Client: My target is PqqD, a pyrroloquinoline quinone biosynthesis protein from Hyphomicrobiales: MGSITKDTVLAFGPAATVQPVGDGVVVLLTDSGQLFTGNATAEAVLRLVDGRRRVADIGAGLCDEFEVELDDAIGDTLGVAAELVEERILVVVG

The starting design is a 92-residue minibinder: SLEGLSEEEKEKLKNKIFSRLFLSLVEEMKKLLDNLAENFEEKLEEVIEEKEKELEEEEVFSKEEKESIKRIFRNFKEIFKEMYEKKKAALQ

In silico complex, binder last:
Amino acid sequence: MGSITKDTVLAFGPAATVQPVGDGVVVLLTDSGQLFTGNATAEAVLRLVDGRRRVADIGAGLCDEFEVELDDAIGDTLGVAAELVEERILVVVG
Amino acid sequence: SLEGLSEEEKEKLKNKIFSRLFLSLVEEMKKLLDNLAENFEEKLEEVIEEKEKELEEEEVFSKEEKESIKRIFRNFKEIFKEMYEKKKAALQ
């Protein structure tokens, strides 16, 4: 069971630099030099992170963009967010 | 050639070319950083200029799009310069 829920608020970690690439995304962590690639879902999640939106709010944005069910979008957002927090690309604010 | 491509097909081509150039650029800059290359800034500039030259040869991009992409390349050059200085200082 991860610590991230639909009510969790996410922000960018201090070292994350994000560059959209094709339909996906590349993230460089400037403190370690680690490089990550993500798909269209990861790019959309990262685009919607602002330090105020909950996972549920981000999921609603995915729902609009990809025409998927809200519960599925929230589930996808939870999975992506958990990975991005583990990699220190994102951090939990609340 | 570009004749006969739809706007959608042109956009897909632009994305493919940008992805290839950008990922190649970042990989080369990371190699220079990981090796703490001598004359790092000079070598970094050489890599950037090579990619900008490749970009200039791509007919699918407008002049404005090429300038925007070059700004992205040079933003990452500055990021790698900063990472190099921090890494070198840490080895003092």
């Amino acid at each position: 069971m991860g610590s991230i829920t639909k009510d969790t608020v996410l922000a960018f970690g201090p070292a994350a630099t994000v560059q959209p690439v094709g339909d996906g995304v590349v993230v460089l962590l400037t403190d370690s030099g680690q490089l990550f690639t993500g798909n269209a879902t990861a790019e959309a999640v990262l685009r919607l992170v602002d330090g105020r939106r909950r996972v549920a709010d981000i999921g609603a944005g995915l729902c609009d963009e990809f025409e998927v069910e809200l519960d599925d979008a929230i589930g996808d957002t939870l999975g992506v967010a958990a990975e991005l927090v583990e990699e220190r690309i994102l951090v939990v604010v609340g | 050639s570009l004749e006969g491509l739809s706007e959608e097909e042109k956009e897909k081509l632009k994305n493919k070319i940008f992805s290839r150039l950008f990922l190649s650029l970042v990989e080369e800059m990371k190699k220079l950083l990981d090796n703490l290359a001598e004359n790092f800034e000079e070598k970094l500039e050489e890599v950037i200029e090579e990619k900008e030259k490749e970009l200039e040869e791509e007919e699918v991009f407008s002049k404005e799009e090429k300038e925007s992409i070059k700004r992205i390349f040079r933003n990452f050059k500055e990021i790698f310069k900063e990472m190099y200085e921090k890494k070198k200082a840490a080895l003092q």

How does it sit on the target?

Consultant: All the structures and outcomes here are model predictions, not experimental findings. The binder lays helices 1 and 3 across the target's strands and adjoining loops. On helix 1, N15 rests against target G22, and S19 hydrogen bonds to that glycine's backbone. Binder F22 covers target Q19, V21 and V26, the binder's own V26 meets target L35, and K30 hydrogen bonds to the backbone of target G33.

On helix 3, I72 lies against target Q19, F76 spans target T17, Q19 and L28, F80 meets target L28, and M83 reaches target L28 and T30.

Client: What does the first trial, F76E+F80V, do?

Consultant: It is predicted to impair binding severely. Both helix 3 rings cover target L28 in the starting design, and the variant has no reliable placement. A charge beside that leucine and a shorter neighbor probably spoil the nonpolar packing. The starting design remains the running best.

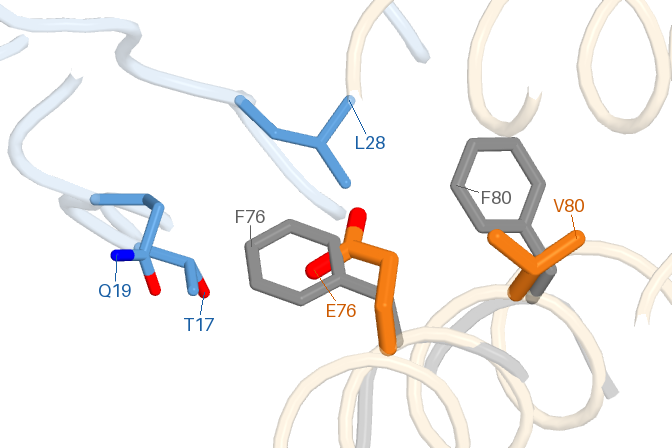
F76E+F80V is overlaid on the earlier pose beside target T17, Q19 and L28, with old side chains gray, new ones orange and target residues blue. Dashes in these pictures mark polar contacts in a single prediction; the discussion ignores those that don't recur across predictions.

Client: And K30V+F80M?

Consultant: That variant is expected to be a much weaker binder, and its position becomes uncertain. Valine's side chain cannot supply the lysine's hydrogen bond to target G33, while methionine puts a flexible chain where a flat ring meets target L28. Either loss could be responsible.

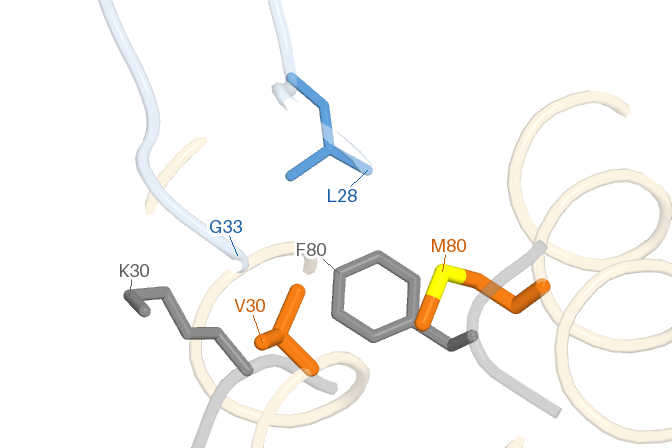
K30V+F80M is shown with target L28 and G33.

Client: How does F18V+K30Q fare?

Consultant: It is predicted to impair binding greatly, leaving no dependable pose. On helix 1, F18 only grazes target Q19, P20 and V21, and valine has less reach. Glutamine can donate a hydrogen bond, but it is shorter than lysine and uncharged, so it may suit the backbone of target G33 less well.

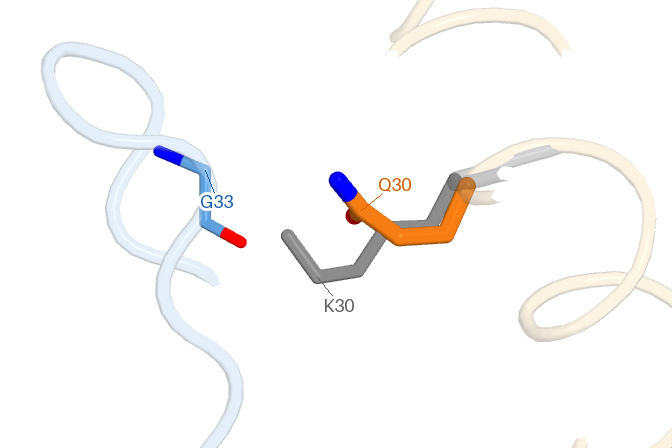
K30Q is overlaid on the earlier pose near target G33.

Client: What about F22L+I72M?

Consultant: This is expected to be a far weaker binder. The original residues meet target Q19 from separate helices, with F22 also covering target V21 and V26. Both replacements are hydrophobic, yet no clear docking remains, which suggests that shape matters here as well as greasiness.

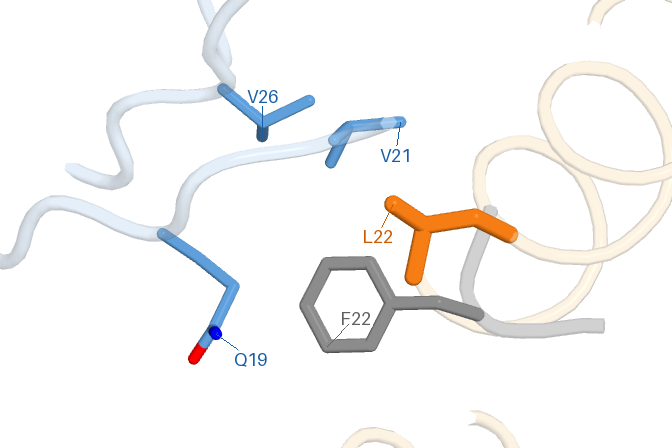
F22L appears with target Q19, V21 and V26.

Client: What happens with F22S+F76Y?

Consultant: The pair is predicted to impair binding sharply, and the binder has no settled position. Serine removes the ring covering the target's valines, while tyrosine adds a hydroxyl to the ring lying over target T17, Q19 and L28. Burying a polar group without a partner is costly, though the two effects cannot be separated.

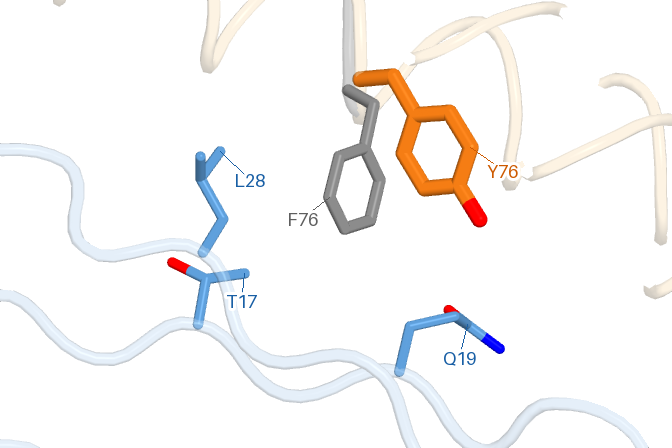
F76Y is superimposed on the earlier pose with target T17, Q19 and L28.

Client: And R20E+L33R?

Consultant: The result is expected to be a much weaker binder, with no trustworthy pose. Neither helix 1 residue has a steady hold on the target beforehand, so lost contacts do not explain it. Reversing one charge and adding another might disturb the binder itself.

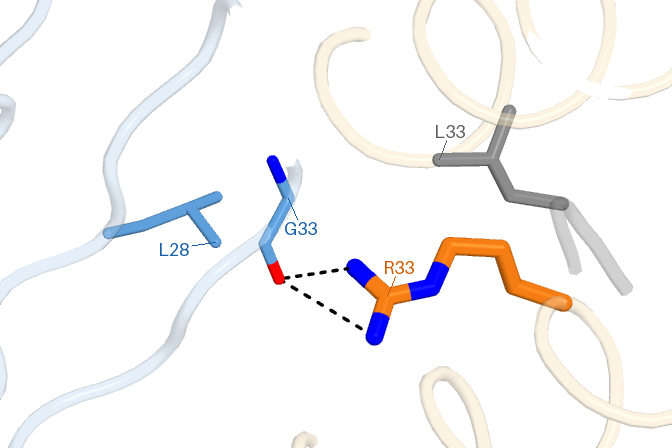
L33R is drawn near target L28 and G33.

Client: How does F22Y+M83Q compare?

Consultant: It is predicted to impair binding heavily. F22 covers target V21 and V26, and M83 lies on target L28 and T30. Both sites become more polar at similar size, which plausibly suits these surfaces poorly, and the variant cannot be placed with confidence.

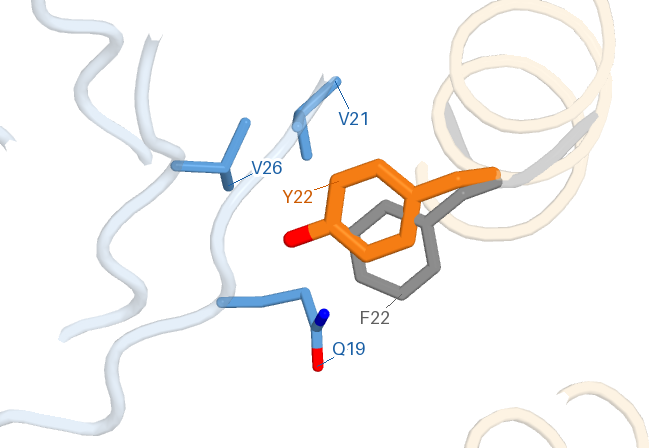
F22Y is laid onto the earlier pose beside target Q19, V21 and V26.

Client: What does E28K+E65D do?

Consultant: Predicted binding is essentially unchanged. These positions, on helices 1 and 3, make no lasting target contact before or after. Binder K30 gains packing against target L35 without evident benefit, and the starting design is still the running best.

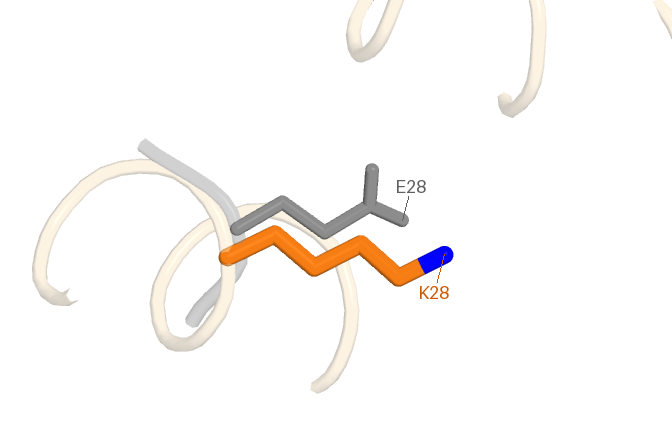
E28K is shown with no target residue close enough to draw.

Client: And F22Q+L23I?

Consultant: That is expected to be a far weaker binder, lacking a reliable pose. Glutamine puts an amide in place of the ring over target Q19, V21 and V26. Next door, L23 only brushes those valines, and isoleucine branches closer to the backbone. Losing the ring seems the likelier cause, but it is not isolated.

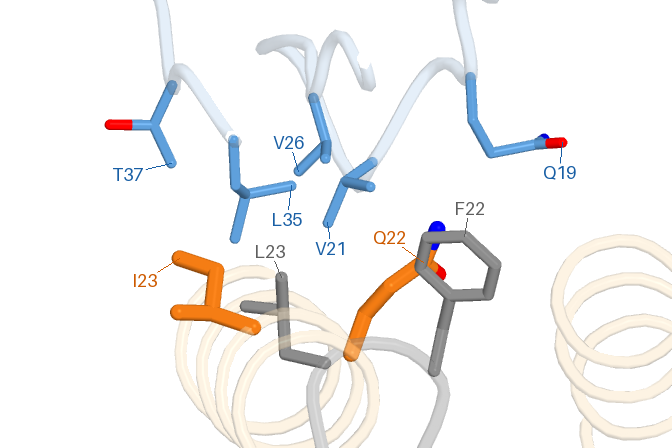
F22Q+L23I appears with target Q19, V21, V26, L35 and T37.

Client: What about L33Y+V47I?

Consultant: It is predicted to improve binding. Where L33 has no steady contact, the longer tyrosine reaches from helix 1 to graze target S32 and G33. Binder K30 also settles against target L35. Position 47, on helix 2, stays off the interface and may affect internal packing. Both mutations are carried forward as the running best.

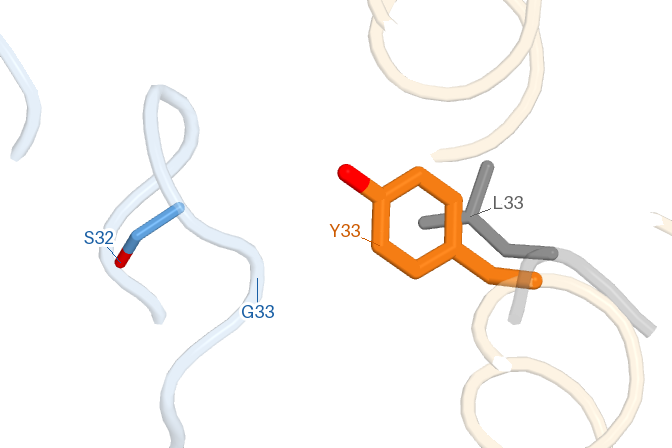
L33Y is shown beside target S32 and G33.

Client: How does I48V+L91A fare?

Consultant: This variant is expected to be a stronger binder and becomes the running best. The mutations trim hydrophobic side chains on helices 2 and 3. Neither position engages the target before or after, so the contacts leave the gain unexplained.

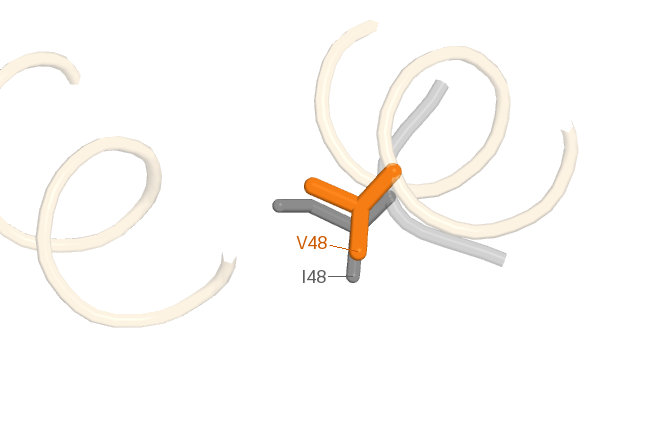
I48V is shown with no target residue within drawing range.

Client: And E27L+E57K?

Consultant: The pair is predicted to improve binding, and both join the running best. On helix 1, a glutamate with no steady contact becomes a leucine that lightly touches target L35, perhaps extending the nonpolar patch. The charge reversal on helix 2 brings no target contact, but could contribute indirectly.

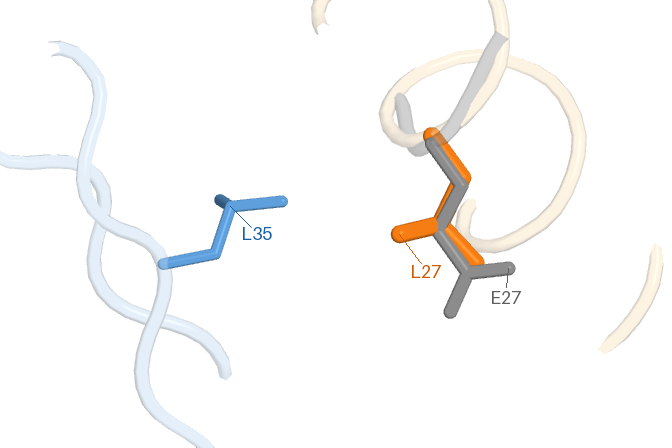
E27L is drawn next to target L35.

Client: What happens with S19Y+M83R?

Consultant: It is expected to be a much weaker binder, with no credible docking. In the running best, S19 skims target V21 and G22, where tyrosine may be too bulky. Arginine brings a charge to the site where M83 rests on target L28 and T30, another plausible mismatch.

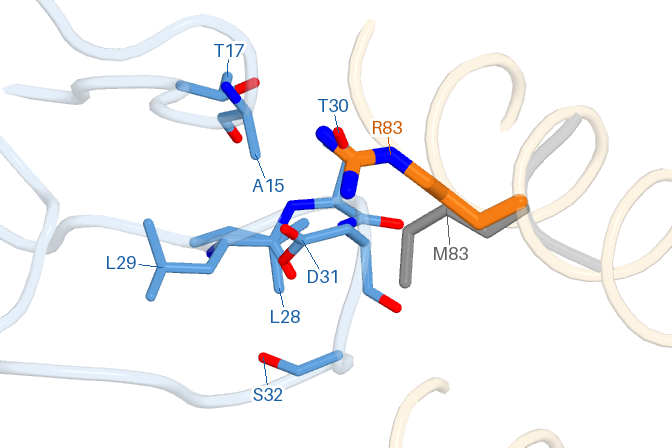
M83R is overlaid on the earlier pose among target residues including T17, L28, T30 and D31.

Client: What does S1N+Y33R do?

Consultant: It is predicted to impair binding. Arginine trades the tyrosine's light touch on target S32 and G33 for a hydrogen bond to the S32 backbone, and binder L27 packs more fully against target L35. Position 1, at the binder's tip, stays clear. The new bond may not repay the cost of ordering and partly desolvating arginine. Y33 stays.

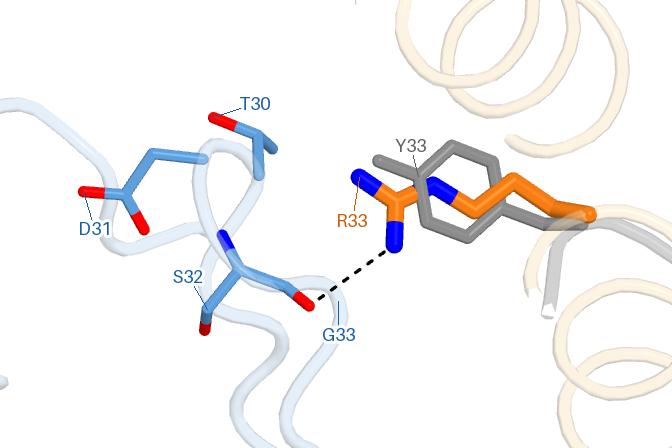
Y33R appears with target T30, D31, S32 and G33.

Client: How about L27F+I72R?

Consultant: That is expected to be a far weaker binder. Phenylalanine sits more firmly on target L35 than leucine does, but arginine keeps only a faint version of I72's contact with target Q19. Binder F18 also loses its packing on target V21, and F22 its packing on target V26. A local gain apparently cannot offset this wider loosening.

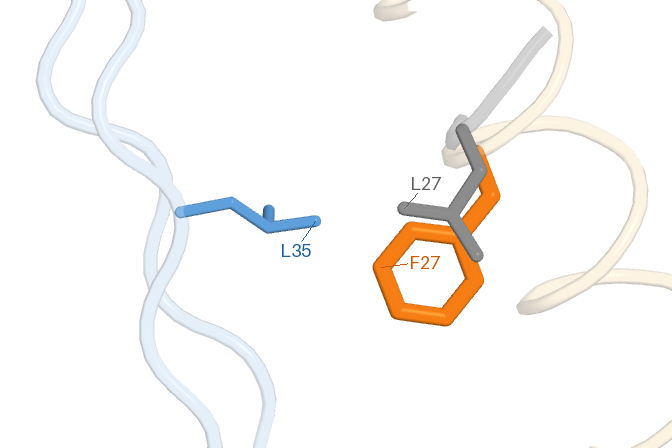
L27F is shown against target L35.

Client: And F22Y+L23K?

Consultant: It is predicted to impair binding severely, and no dependable pose remains. F22 covers target V21 and V26, with L23 at their edge. A hydroxyl and a charged amine would probably find little there to replace their bonds to water.

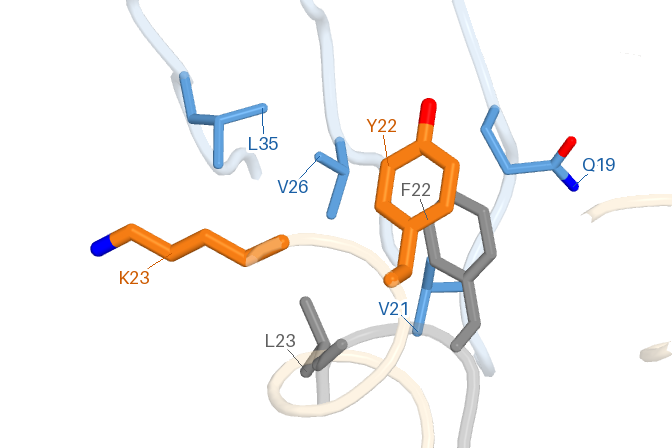
F22Y+L23K is drawn with target Q19, V21, V26 and L35.

Client: What comes of K14R+E58Y?

Consultant: The variant is expected to bind about as well as the running best, and neither mutation is kept. Position 14 on helix 1 stays positive, and position 58 in a loop swaps an acid for a ring. Neither holds the target in either form.

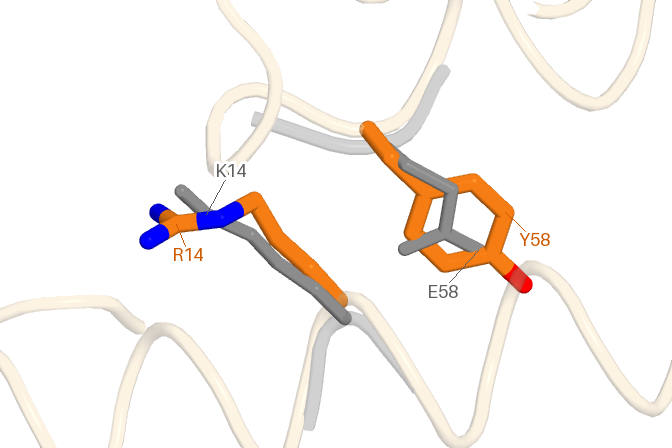
K14R+E58Y is shown with no target residue near enough to include.

Client: How does F18M+I79S compare?

Consultant: It is predicted to impair binding greatly. In the running best, F18 lies against target Q19 and V21, and methionine gives up those contacts. On helix 3, I79 brushes target T17, L28 and T30, while serine reaches only the latter two. Binder M83 gains contact with target G33, but the lost nonpolar coverage likely matters more.

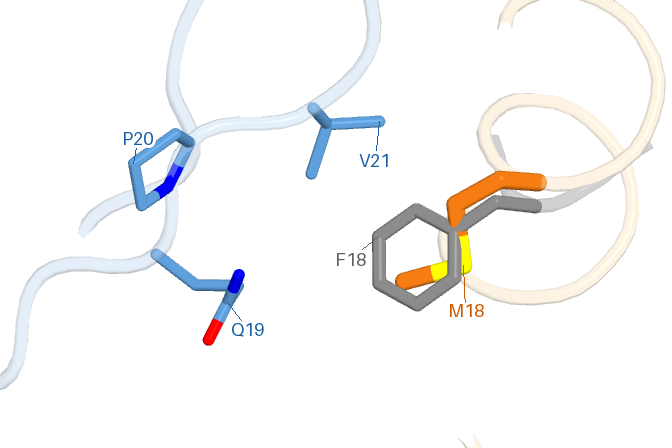
F18M appears beside target Q19, P20 and V21.

Client: And N15R+F80Y?

Consultant: This is expected to be a weaker binder. Arginine keeps the contact with target G22 and adds a salt bridge to target D23, while tyrosine still meets target L28, so the contacts alone do not explain the decline. An exposed salt bridge may earn little, and a hydroxyl near leucine may carry a cost.

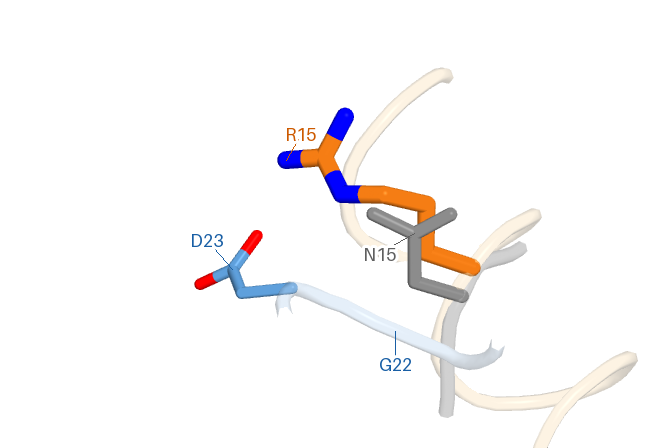
N15R is shown with target G22 and D23.

Client: Which design is best overall?

Consultant: The one carrying E27L+L33Y+V47I+I48V+E57K+L91A, which is expected to be a much stronger binder than the start and has a confidently modelled interface: SLEGLSEEEKEKLKNKIFSRLFLSLVLEMKKLYDNLAENFEEKLEEIVEEKEKELEKEEVFSKEEKESIKRIFRNFKEIFKEMYEKKKAAAQ

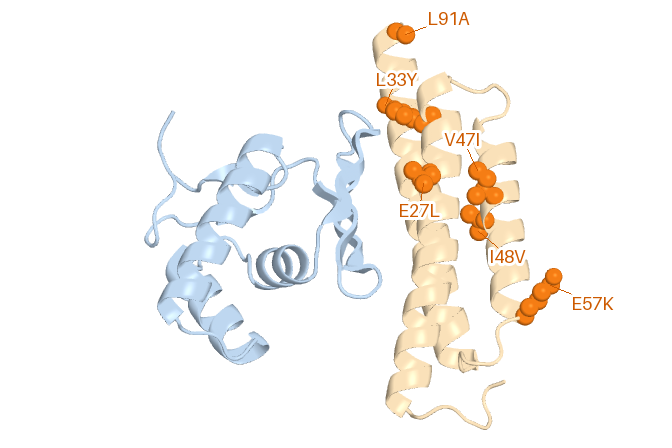
The whole final complex shows the target in pale blue and the binder in pale orange, with side chains that differ from the start as orange spheres.

Client: So what does this target want from a binder?

Consultant: The predictions favor a closely fitting nonpolar face over the target's strands. That means phenylalanines at binder positions 18, 22, 76 and 80, covering target T17, Q19, V21, V26 and L28, supported by binder V26, I72 and M83. They also favor keeping binder K30 for target G33 and L35, and the compact N15 and S19 near target G22.

The predicted gains come with changes outside that core: leucine at binder position 27, tyrosine at 33, and substitutions away from the interface. Since the mutations come in pairs, each residue's share is an inference. The predictions argue against shrinking the central rings, adding hydroxyls or charges to the nonpolar face, or assuming that an extra hydrogen bond or salt bridge makes a better design.